Designing a nanobody against an archaeal zinc-finger protein

The target is a transcription factor zinc-finger domain-containing protein from Archaea.

Target sequence: MTTKSLTPEEFEEFLRIGRHVVESEHKQMPRVCPHCGGKMIFKLQSLVKEPEPGDVLVYECDTCGEKVERFFAFPEEYARYFKRSQEEQH

Starting nanobody, numbered sequentially along the chain: DVQLQASGGGSVQAGGSLRLSCVASQNILRFFYMGWYRQVPGSQRERVALILSEYVSYAGSVEGRFTISRDNAKNSIYLQMNNLKPEDSAVYYCRAEGSGDYWGQGTQVTVSS

Co-folded model of the target and the binder:
């Protein structure tokens, strides 16, 4: 895995933007199971880069096991950190 | 509940190396970011090294000497500390932020001149 170094100031901006994006994604996920009314529990967040940068979020009902999976494309301000432009790491 | 266990501290002579480990009780892909902080008595915890996806950031005082890395299969992050100096002596803490803010118990690093 190849890492890319950011200055402390650049990384703070990266965190600021990313935190808002991630918070917005979670706010759009159900908290009450649409099937049985049980509690939806956050299970997984996977960053994907293709075909466009974004997060896949998975929530699962702790009662009936119903899963809700959604893709959230990153806004351009955040997406630019994850676009293929030079050497790619997995 | 999330548990973070930091280890790998110890005493070394100046110029020596140590590798810190932090094992999470949950899949670390769940966290927005992770990192290492350090604290000497009477001071605030200071940021040492952070990692988010493929991006890393270092405090200027450790850049070129310290390397943060991540092993998703072991639910761990590491801090390789080379060319240690007496001013690197501190308690080092692992942190993870995401759906909550979590800190490990810390591991003491002591560097003798």
């Amino acid at each position: 895995m190849t890492t890319k170094s950011l200055t402390p100031e650049e990384f703070e901006e990266f965190l600021r933007i990313g935190r808002h994006v991630v918070e917005s994604e979670h706010k759009q996920m159900p908290r009450v199971c649409p099937h049985c009314g049980g509690k939806m529990i956050f299970k997984l967040q996977s960053l994907v880069k293709e075909p466009e940068p974004g997060d896949v979020l998975v929530y699962e009902c702790d009662t009936c096991g119903e899963k809700v999976e959604r893709f959230f494309a990153f806004p351009e301000e955040y997406a630019r950190y994850f676009k293929r432009s030079q050497e790619e790491q997995h | 509940d999330v548990q973070l266990q930091a280890s790998g501290g110890g005493s070394v002579q100046a110029g020596g190396s140590l590798r810190l480990s932090c094992v999470a009780s949950q899949n670390i892909l769940r966290f927005f970011y992770m990192g290492w902080y350090r604290q000497v008595p009477g001071s605030q915890r200071e940021r040492v090294a952070l990692i988010l996806s493929e991006y890393v950031s270092y405090a200027g005082s450790v850049e070129g000497r310290f390397t943060i890395s991540r092993d998703n299969a072991k639910n761990s992050i590491y801090l390789q500390m080379n060319n240690l100096k007496p001013e690197d002596s501190a308690v080092y803490y692992c942190r993870a932020e995401g759906s909550g803010d979590y800190w490990g118990q810390g591991t003491q690093v002591t560097v003798s001149s």

All structures and effects on binding described here are computed predictions rather than laboratory measurements.

Q: Does predicted binding get worse or better with the I51P variant?

A: Worse, the prediction says. The binder's Ile51, in CDR2, only grazes target Phe11. Pro51 makes no lasting contact, and the binder sits differently. Proline restricts the backbone and lacks an amide hydrogen, so it may distort CDR2. The starting design remains the baseline.

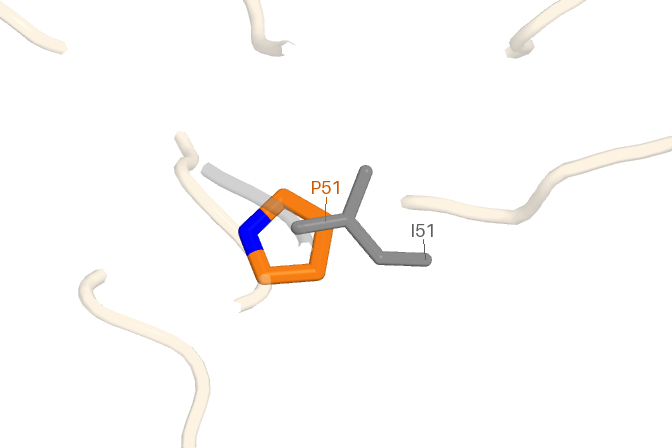
I51P, with the old binder laid onto the new pose, the old side chain gray and the new one orange; target residues, blue in these close-ups, are too distant to appear. In every panel, a dashed line is a polar contact in that particular model; some don't hold up in repeat predictions, and the text doesn't count them.

Q: Is F32Y a favourable swap for binding the target?

A: No, it is predicted to be unfavourable. In CDR1, Phe32 lies against a target helix at Leu15, Gly18, Arg19 and Val22. Of these, Tyr32 keeps only Val22, instead meeting the target's Gln45 and hydrogen bonding to its Asp55. Binder Glu54 also loses its salt bridge to target Lys49. The new polar contact apparently cannot repay these losses, and Phe32 stays.

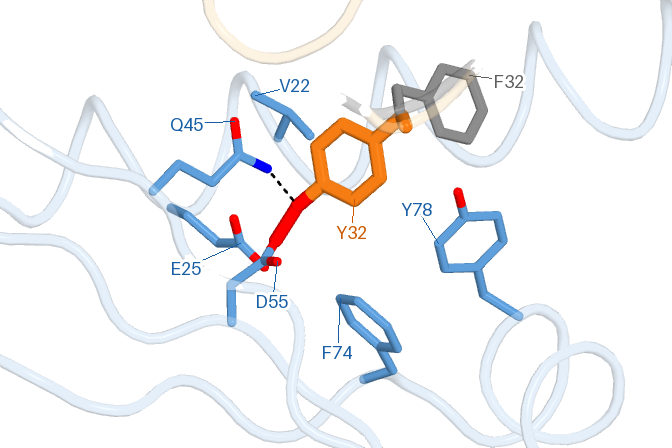
F32Y, with the old binder laid onto the new pose, near target Val22, Gln45 and Asp55.

Q: Pick the word for the Y55L variant's predicted binding: stronger or weaker?

A: Neither; it is modelled as about equal. CDR2's Tyr55 touches target Lys4, Leu6, Phe14 and Tyr81, and hydrogen bonds to the Tyr81 backbone. Leu55 keeps Lys4 and Phe14 and adds Phe82, while binder Leu29 picks up target Leu44. One set of contacts seems to substitute for another, and the baseline stands.

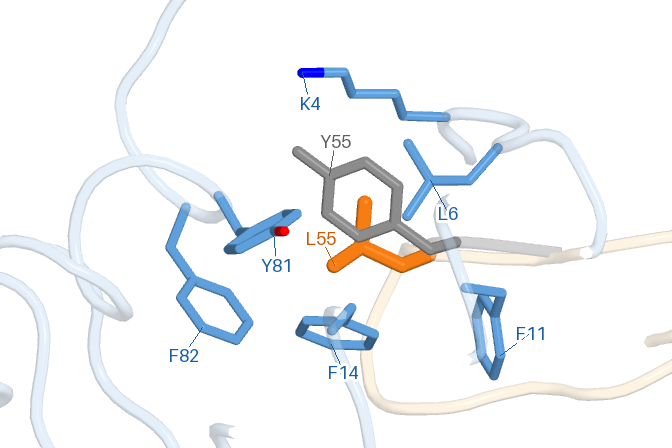
Y55L among target Lys4, Leu6, Phe14, Tyr81 and Phe82.

Q: What is the net effect on binding when the baseline takes Y55V?

A: A predicted net gain. Val55 gives up tyrosine's hydrogen bond but nestles among target Leu6, Phe11, Phe14 and Phe82, and binder Ser57 gains a hydrogen bond to the backbone of target Thr7. A compact, branched side chain plausibly suits this greasy patch and lets neighbouring residues settle. This variant becomes the baseline.

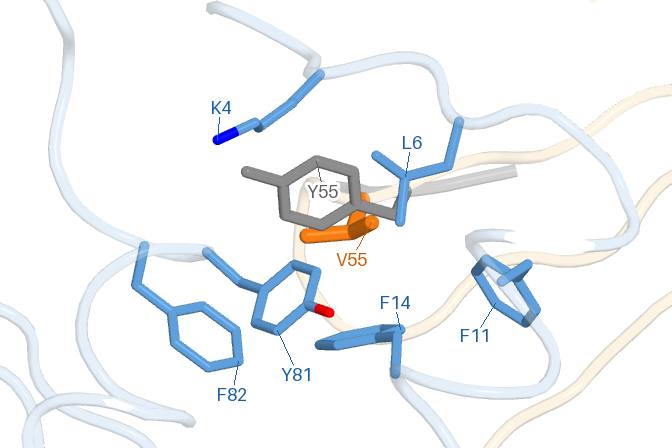
Y55V among target Leu6, Phe11, Phe14 and Phe82.

Q: Would L29Q, S53L and E54D together strengthen the binder's grip?

A: Yes, a stronger grip is expected. In CDR1, Leu29 only brushes target Gln45, whereas Gln29 forms a backbone-to-backbone hydrogen bond with it and also bonds to target Ser46. In CDR2, Leu53 keeps serine's contact with target Phe82 and extends to Leu47. Asp54, like glutamate, bonds to the backbone of target Lys4 and forms a salt bridge with Lys49. The added hydrogen bonds and hydrophobic contact could both help, but no single swap can take the credit. All three enter the baseline.

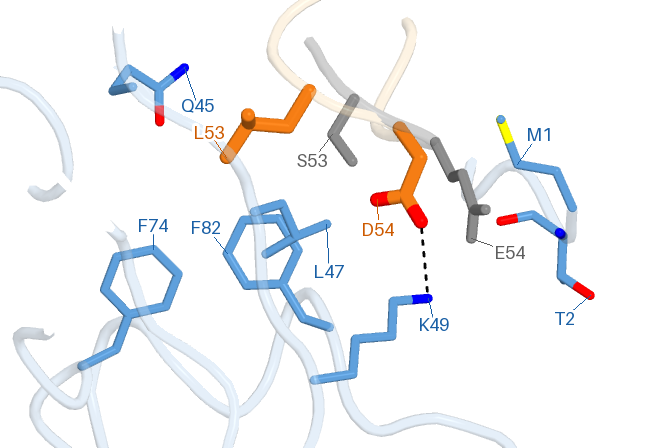
E54D and S53L near target Leu47, Lys49 and Phe82.

Q: Does modelled binding get worse or better with F32V, I51S and V56I combined?

A: Far worse, by prediction. The swaps replace the binder's ring at 32 with a smaller side chain, make position 51 polar, and enlarge Val56, which touches target Thr3 and Ser5 and pairs with the backbone of Lys4 and Leu6. The binder can no longer be placed reliably, so the new contacts are unknown and no one swap can be blamed. None is kept.

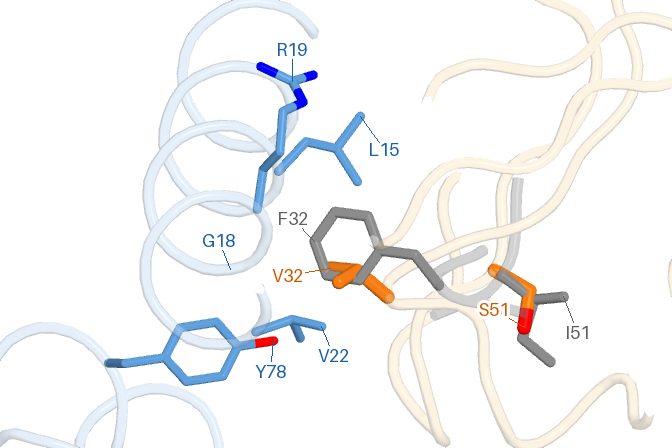
F32V and I51S, shown with target Leu15, Gly18, Arg19 and Val22.

Q: Could you say whether G100R is a favourable swap?

A: It is computed to be neutral. Neither glycine nor arginine at this CDR3 position holds any contact with the target, so the added charge probably has no partner. The baseline keeps Gly100.

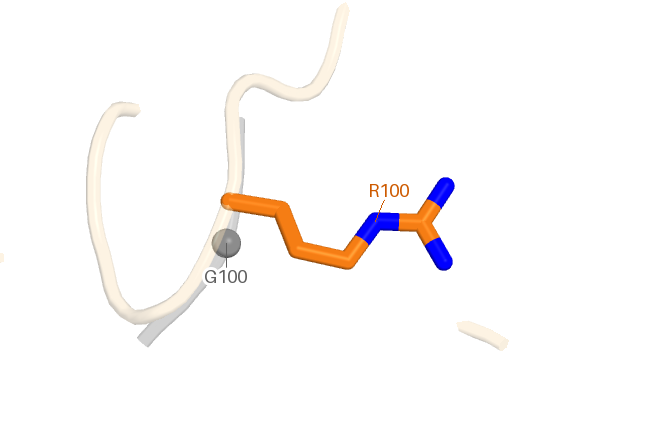
G100R, with no target residue near enough to draw.

Q: Stronger or weaker: which describes the expected binding with F32Y, L52V and Y58N?

A: Weaker, as modelled. This time Tyr32 stays on the target helix and hydrogen bonds to the backbone of Leu15 and Arg19. In CDR2, Val52 touches target Phe11 and Phe14 as leucine does, and position 58 remains marginal. However, binder Tyr33 loses target Leu15, and binder Ser57 loses its bond to target Thr7. Those losses may matter, though the swaps cannot be separated. The baseline is unchanged.

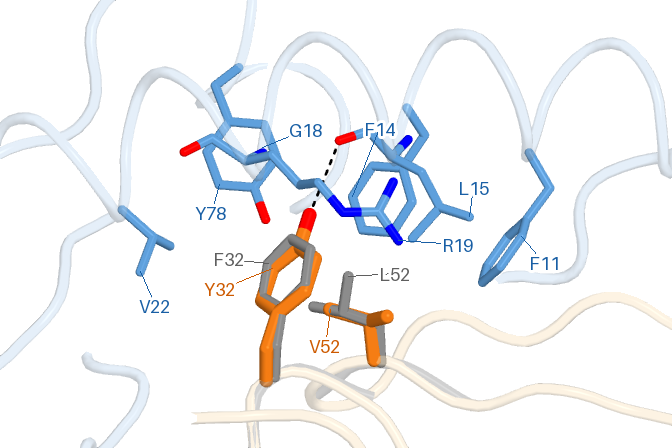
F32Y and L52V beside target Phe11, Phe14, Leu15 and Arg19.

Q: What net effect does Y33R have on binding?

A: A large predicted loss. CDR1's Tyr33 rests against target Leu15, and with arginine no dependable arrangement of the complex emerges. A positive charge probably sits poorly beside that leucine and the target's nearby Arg19. Tyr33 stays.

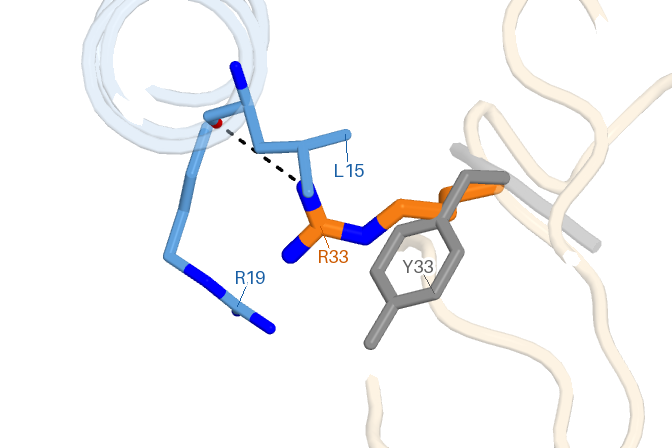
Y33R near target Leu15 and Arg19.

Q: Would S57E tighten the binder's hold on the target?

A: No, it is expected to weaken it greatly. Ser57, in CDR2, hydrogen bonds to the backbone of target Leu6 and Thr7 and touches Phe11. Glu57 contacts target Pro8 and Phe11 but loses the hydrogen bonds. A long, charged side chain seems unable to replace a small hydroxyl tucked against the backbone, and the swap is dropped.

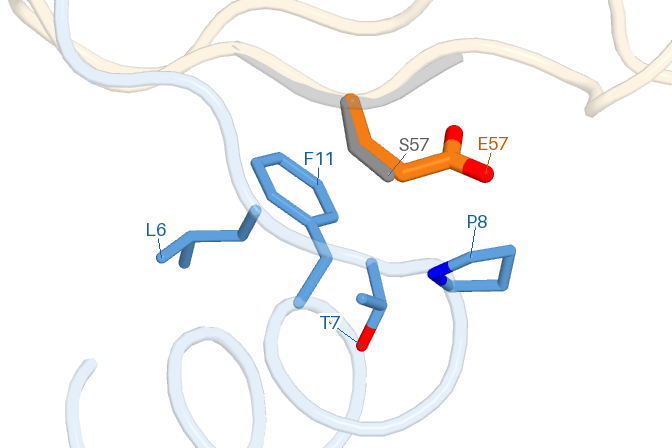
S57E beside target Leu6, Thr7, Pro8 and Phe11.

Q: Is computed binding worse or better with the L52P variant?

A: Much worse, most likely. The binder's Leu52 leans on target Phe11 and Phe14, and with proline the predicted placement becomes unreliable. Proline offers those rings less surface and may bend CDR2 out of shape. Leu52 is retained.

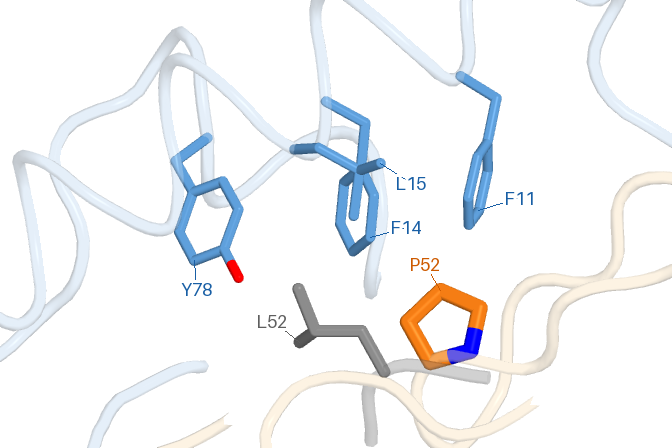
L52P near target Phe11 and Phe14.

Q: Is L53V a favourable change for binding?

A: No, the model finds it unfavourable. Leu53 spans target Leu47 and Phe82, but Val53 reaches only Leu47. Binder Gln29 also loses its hydrogen bonds to target Gln45 and Ser46. Valine appears too short for this site, so the baseline keeps leucine.

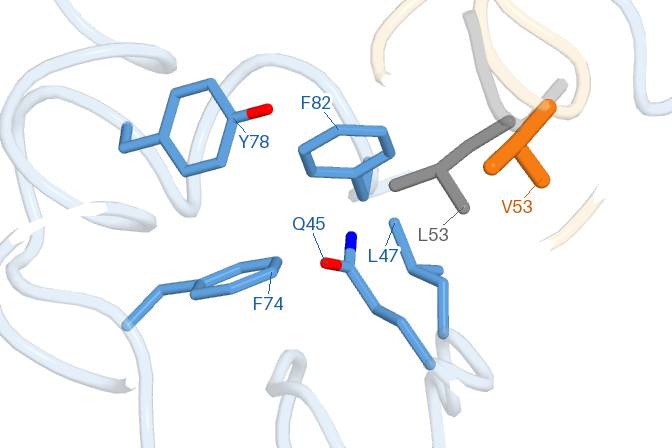
L53V near target Leu47 and Phe82.

Q: Which word fits the L53Y variant's modelled binding, stronger or weaker?

A: Stronger, in the prediction. Tyr53 keeps leucine's contacts with target Leu47 and Phe82, extends to Phe74, Tyr78 and Asp55, and hydrogen bonds to Gln45 and Asp55. The site looks like a roomy aromatic pocket with a polar edge, suiting a ring tipped with a hydroxyl. Tyr53 joins the baseline.

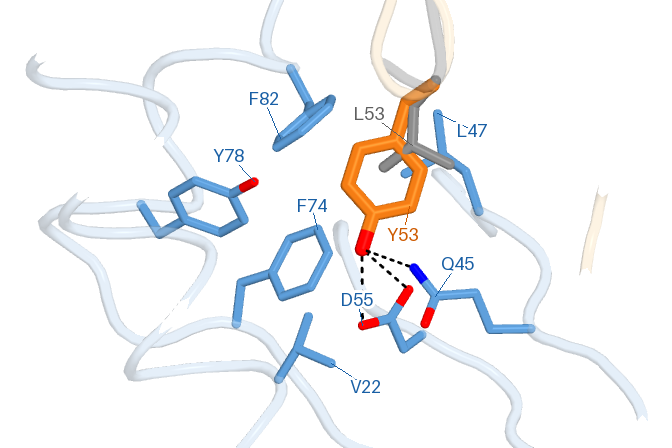
L53Y among target Gln45, Leu47, Asp55, Phe74, Tyr78 and Phe82.

Q: What is the net effect of giving the baseline L52Y, D54T and E97D?

A: No net effect on binding is predicted. Tyr52 keeps target Phe14 and adds a hydrogen bond to Gln45. Thr54 keeps the backbone bond to target Lys4 and touches Met1, but loses the Lys49 salt bridge. In CDR3, Asp97 pairs with target Arg19 just as glutamate does. Elsewhere, binder Tyr53 trades target Asp55 and Phe74 for Gln45 and Ser46 in its packing, and binder Gln29 loses its bond to Ser46. Gains and losses may cancel, and the swaps are not adopted.

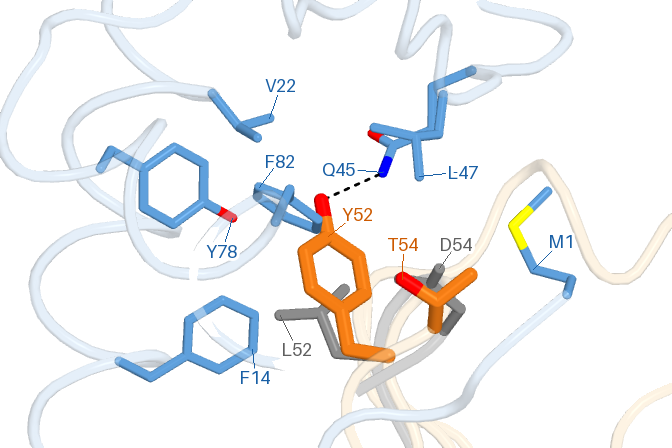
D54T and L52Y near target Met1, Phe14 and Gln45.

Q: Would S99I strengthen how the binder grips the target?

A: No, computed binding stays roughly where it was. CDR3's Ser99 only skims target Phe42, while Ile99 rests against it, and binder Arg30 gains contacts with target Phe42 and Lys43. These additions do not explain the flat result. The baseline keeps Ser99.

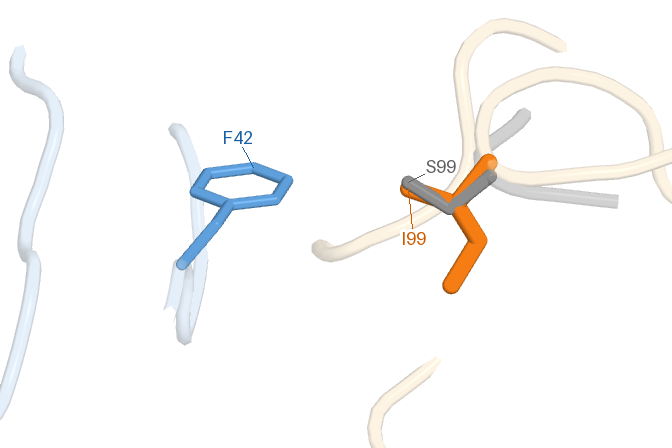
S99I beside target Phe42.

Q: Is the Y53G variant predicted to bind worse or better?

A: Worse, according to the model. Glycine has no side chain, so the binder loses tyrosine's hydrogen bonds to target Gln45 and Asp55 and its contacts with Phe74, Tyr78 and Phe82, leaving only a faint touch on Leu47. This fits a pocket that rewards being filled. Tyr53 stays.

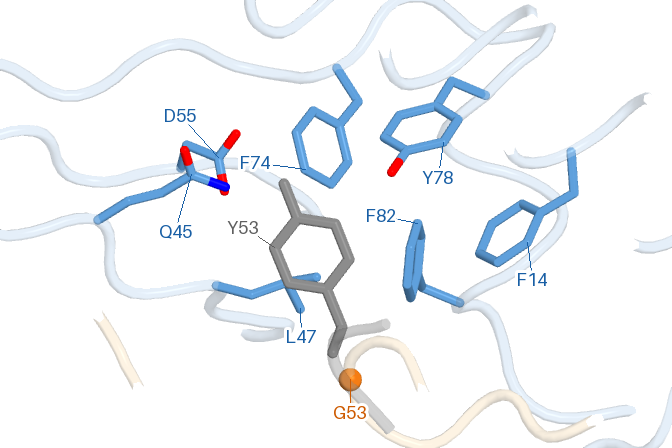
Y53G among target Gln45, Leu47, Asp55, Phe74, Tyr78 and Phe82.

Q: Would you call F32I a favourable swap?

A: No, it is modelled as unfavourable. Where Phe32 covers the target helix at Leu15, Gly18, Arg19 and Val22, Ile32 just grazes Leu15 and Arg19. Binder Tyr53 also loses packing against target Asp55 and Tyr78, despite small gains elsewhere. Target Gly18 leaves a shallow hollow that a flat ring probably covers better than a branched chain. Phe32 is kept.

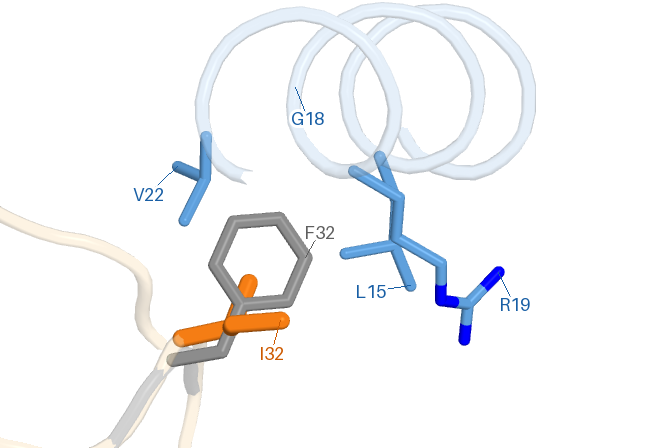
F32I against target Leu15, Gly18, Arg19 and Val22.

Q: Is the V55Y variant's expected binding stronger or weaker?

A: Neither; the prediction is about equal. Tyr55 regains target Lys4 and Tyr81, including the hydrogen bond to the Tyr81 backbone, but gives up Phe11, which binder Leu52 now touches. Binder Ser57 loses its bond to target Thr7. Valine's earlier advantage therefore seems to depend on the surrounding residues. The baseline keeps Val55.

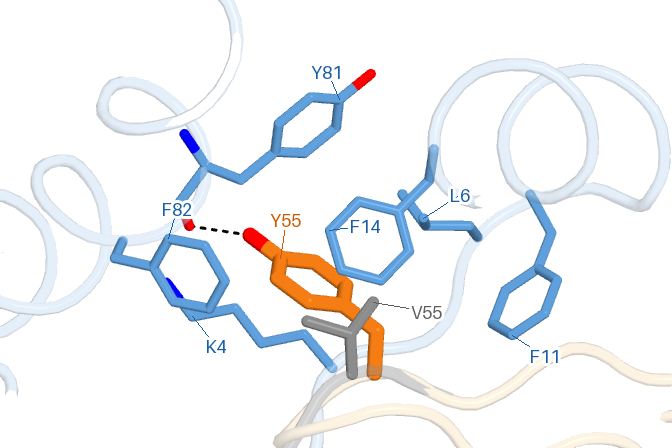
V55Y among target Lys4, Leu6, Phe11, Phe14 and Tyr81.

The best design overall carries L29Q, S53Y, E54D and Y55V. It is predicted to bind far better than the starting nanobody, with a confidently modelled interface.

Final sequence: DVQLQASGGGSVQAGGSLRLSCVASQNIQRFFYMGWYRQVPGSQRERVALILYDVVSYAGSVEGRFTISRDNAKNSIYLQMNNLKPEDSAVYYCRAEGSGDYWGQGTQVTVSS

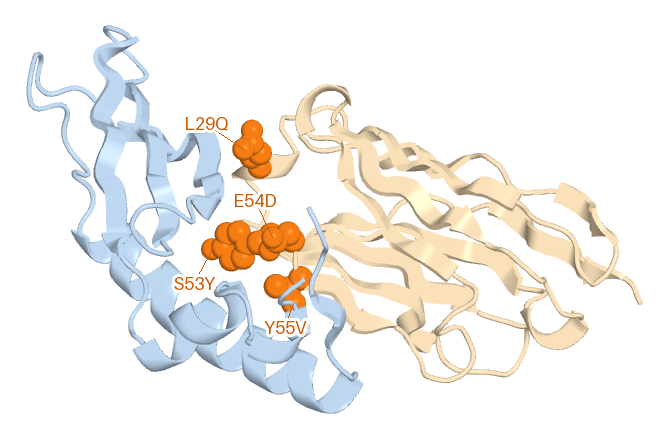
The final complex, with the target pale blue, the binder pale orange and side chains that differ from the start as orange spheres.

So what does this target want from a binder? The predictions favor an interface carried mostly by CDR2. Position 53 does best with tyrosine, which fills the pocket of target Leu47, Phe74, Tyr78 and Phe82 and bonds to Gln45 and Asp55. Binder residues 54 and 56 pair backbone to backbone with the target strand at Lys4 and Leu6, and a small serine at 57 bonds to Leu6 and Thr7. Binder Leu50, Leu52 and Val55 supply hydrophobic cover for target Phe11 and Phe14, though tyrosine serves about as well at 55 in the final setting.

In CDR1, the predictions favor phenylalanine at 32 and tyrosine at 33 against the target helix around Leu15. Binder Gln29 bonds to the target strand at Gln45 and Ser46, although its benefit is never isolated. Salt bridges join binder Arg47, Asp54 and Glu97 to target Glu12, Lys49 and Arg19 respectively.

The predictions argue against proline at binder positions 51 and 52, arginine at 33, glutamate at 57, tyrosine or isoleucine at 32, and small side chains at 53. The swaps tried at 99 and 100 leave predicted binding about the same.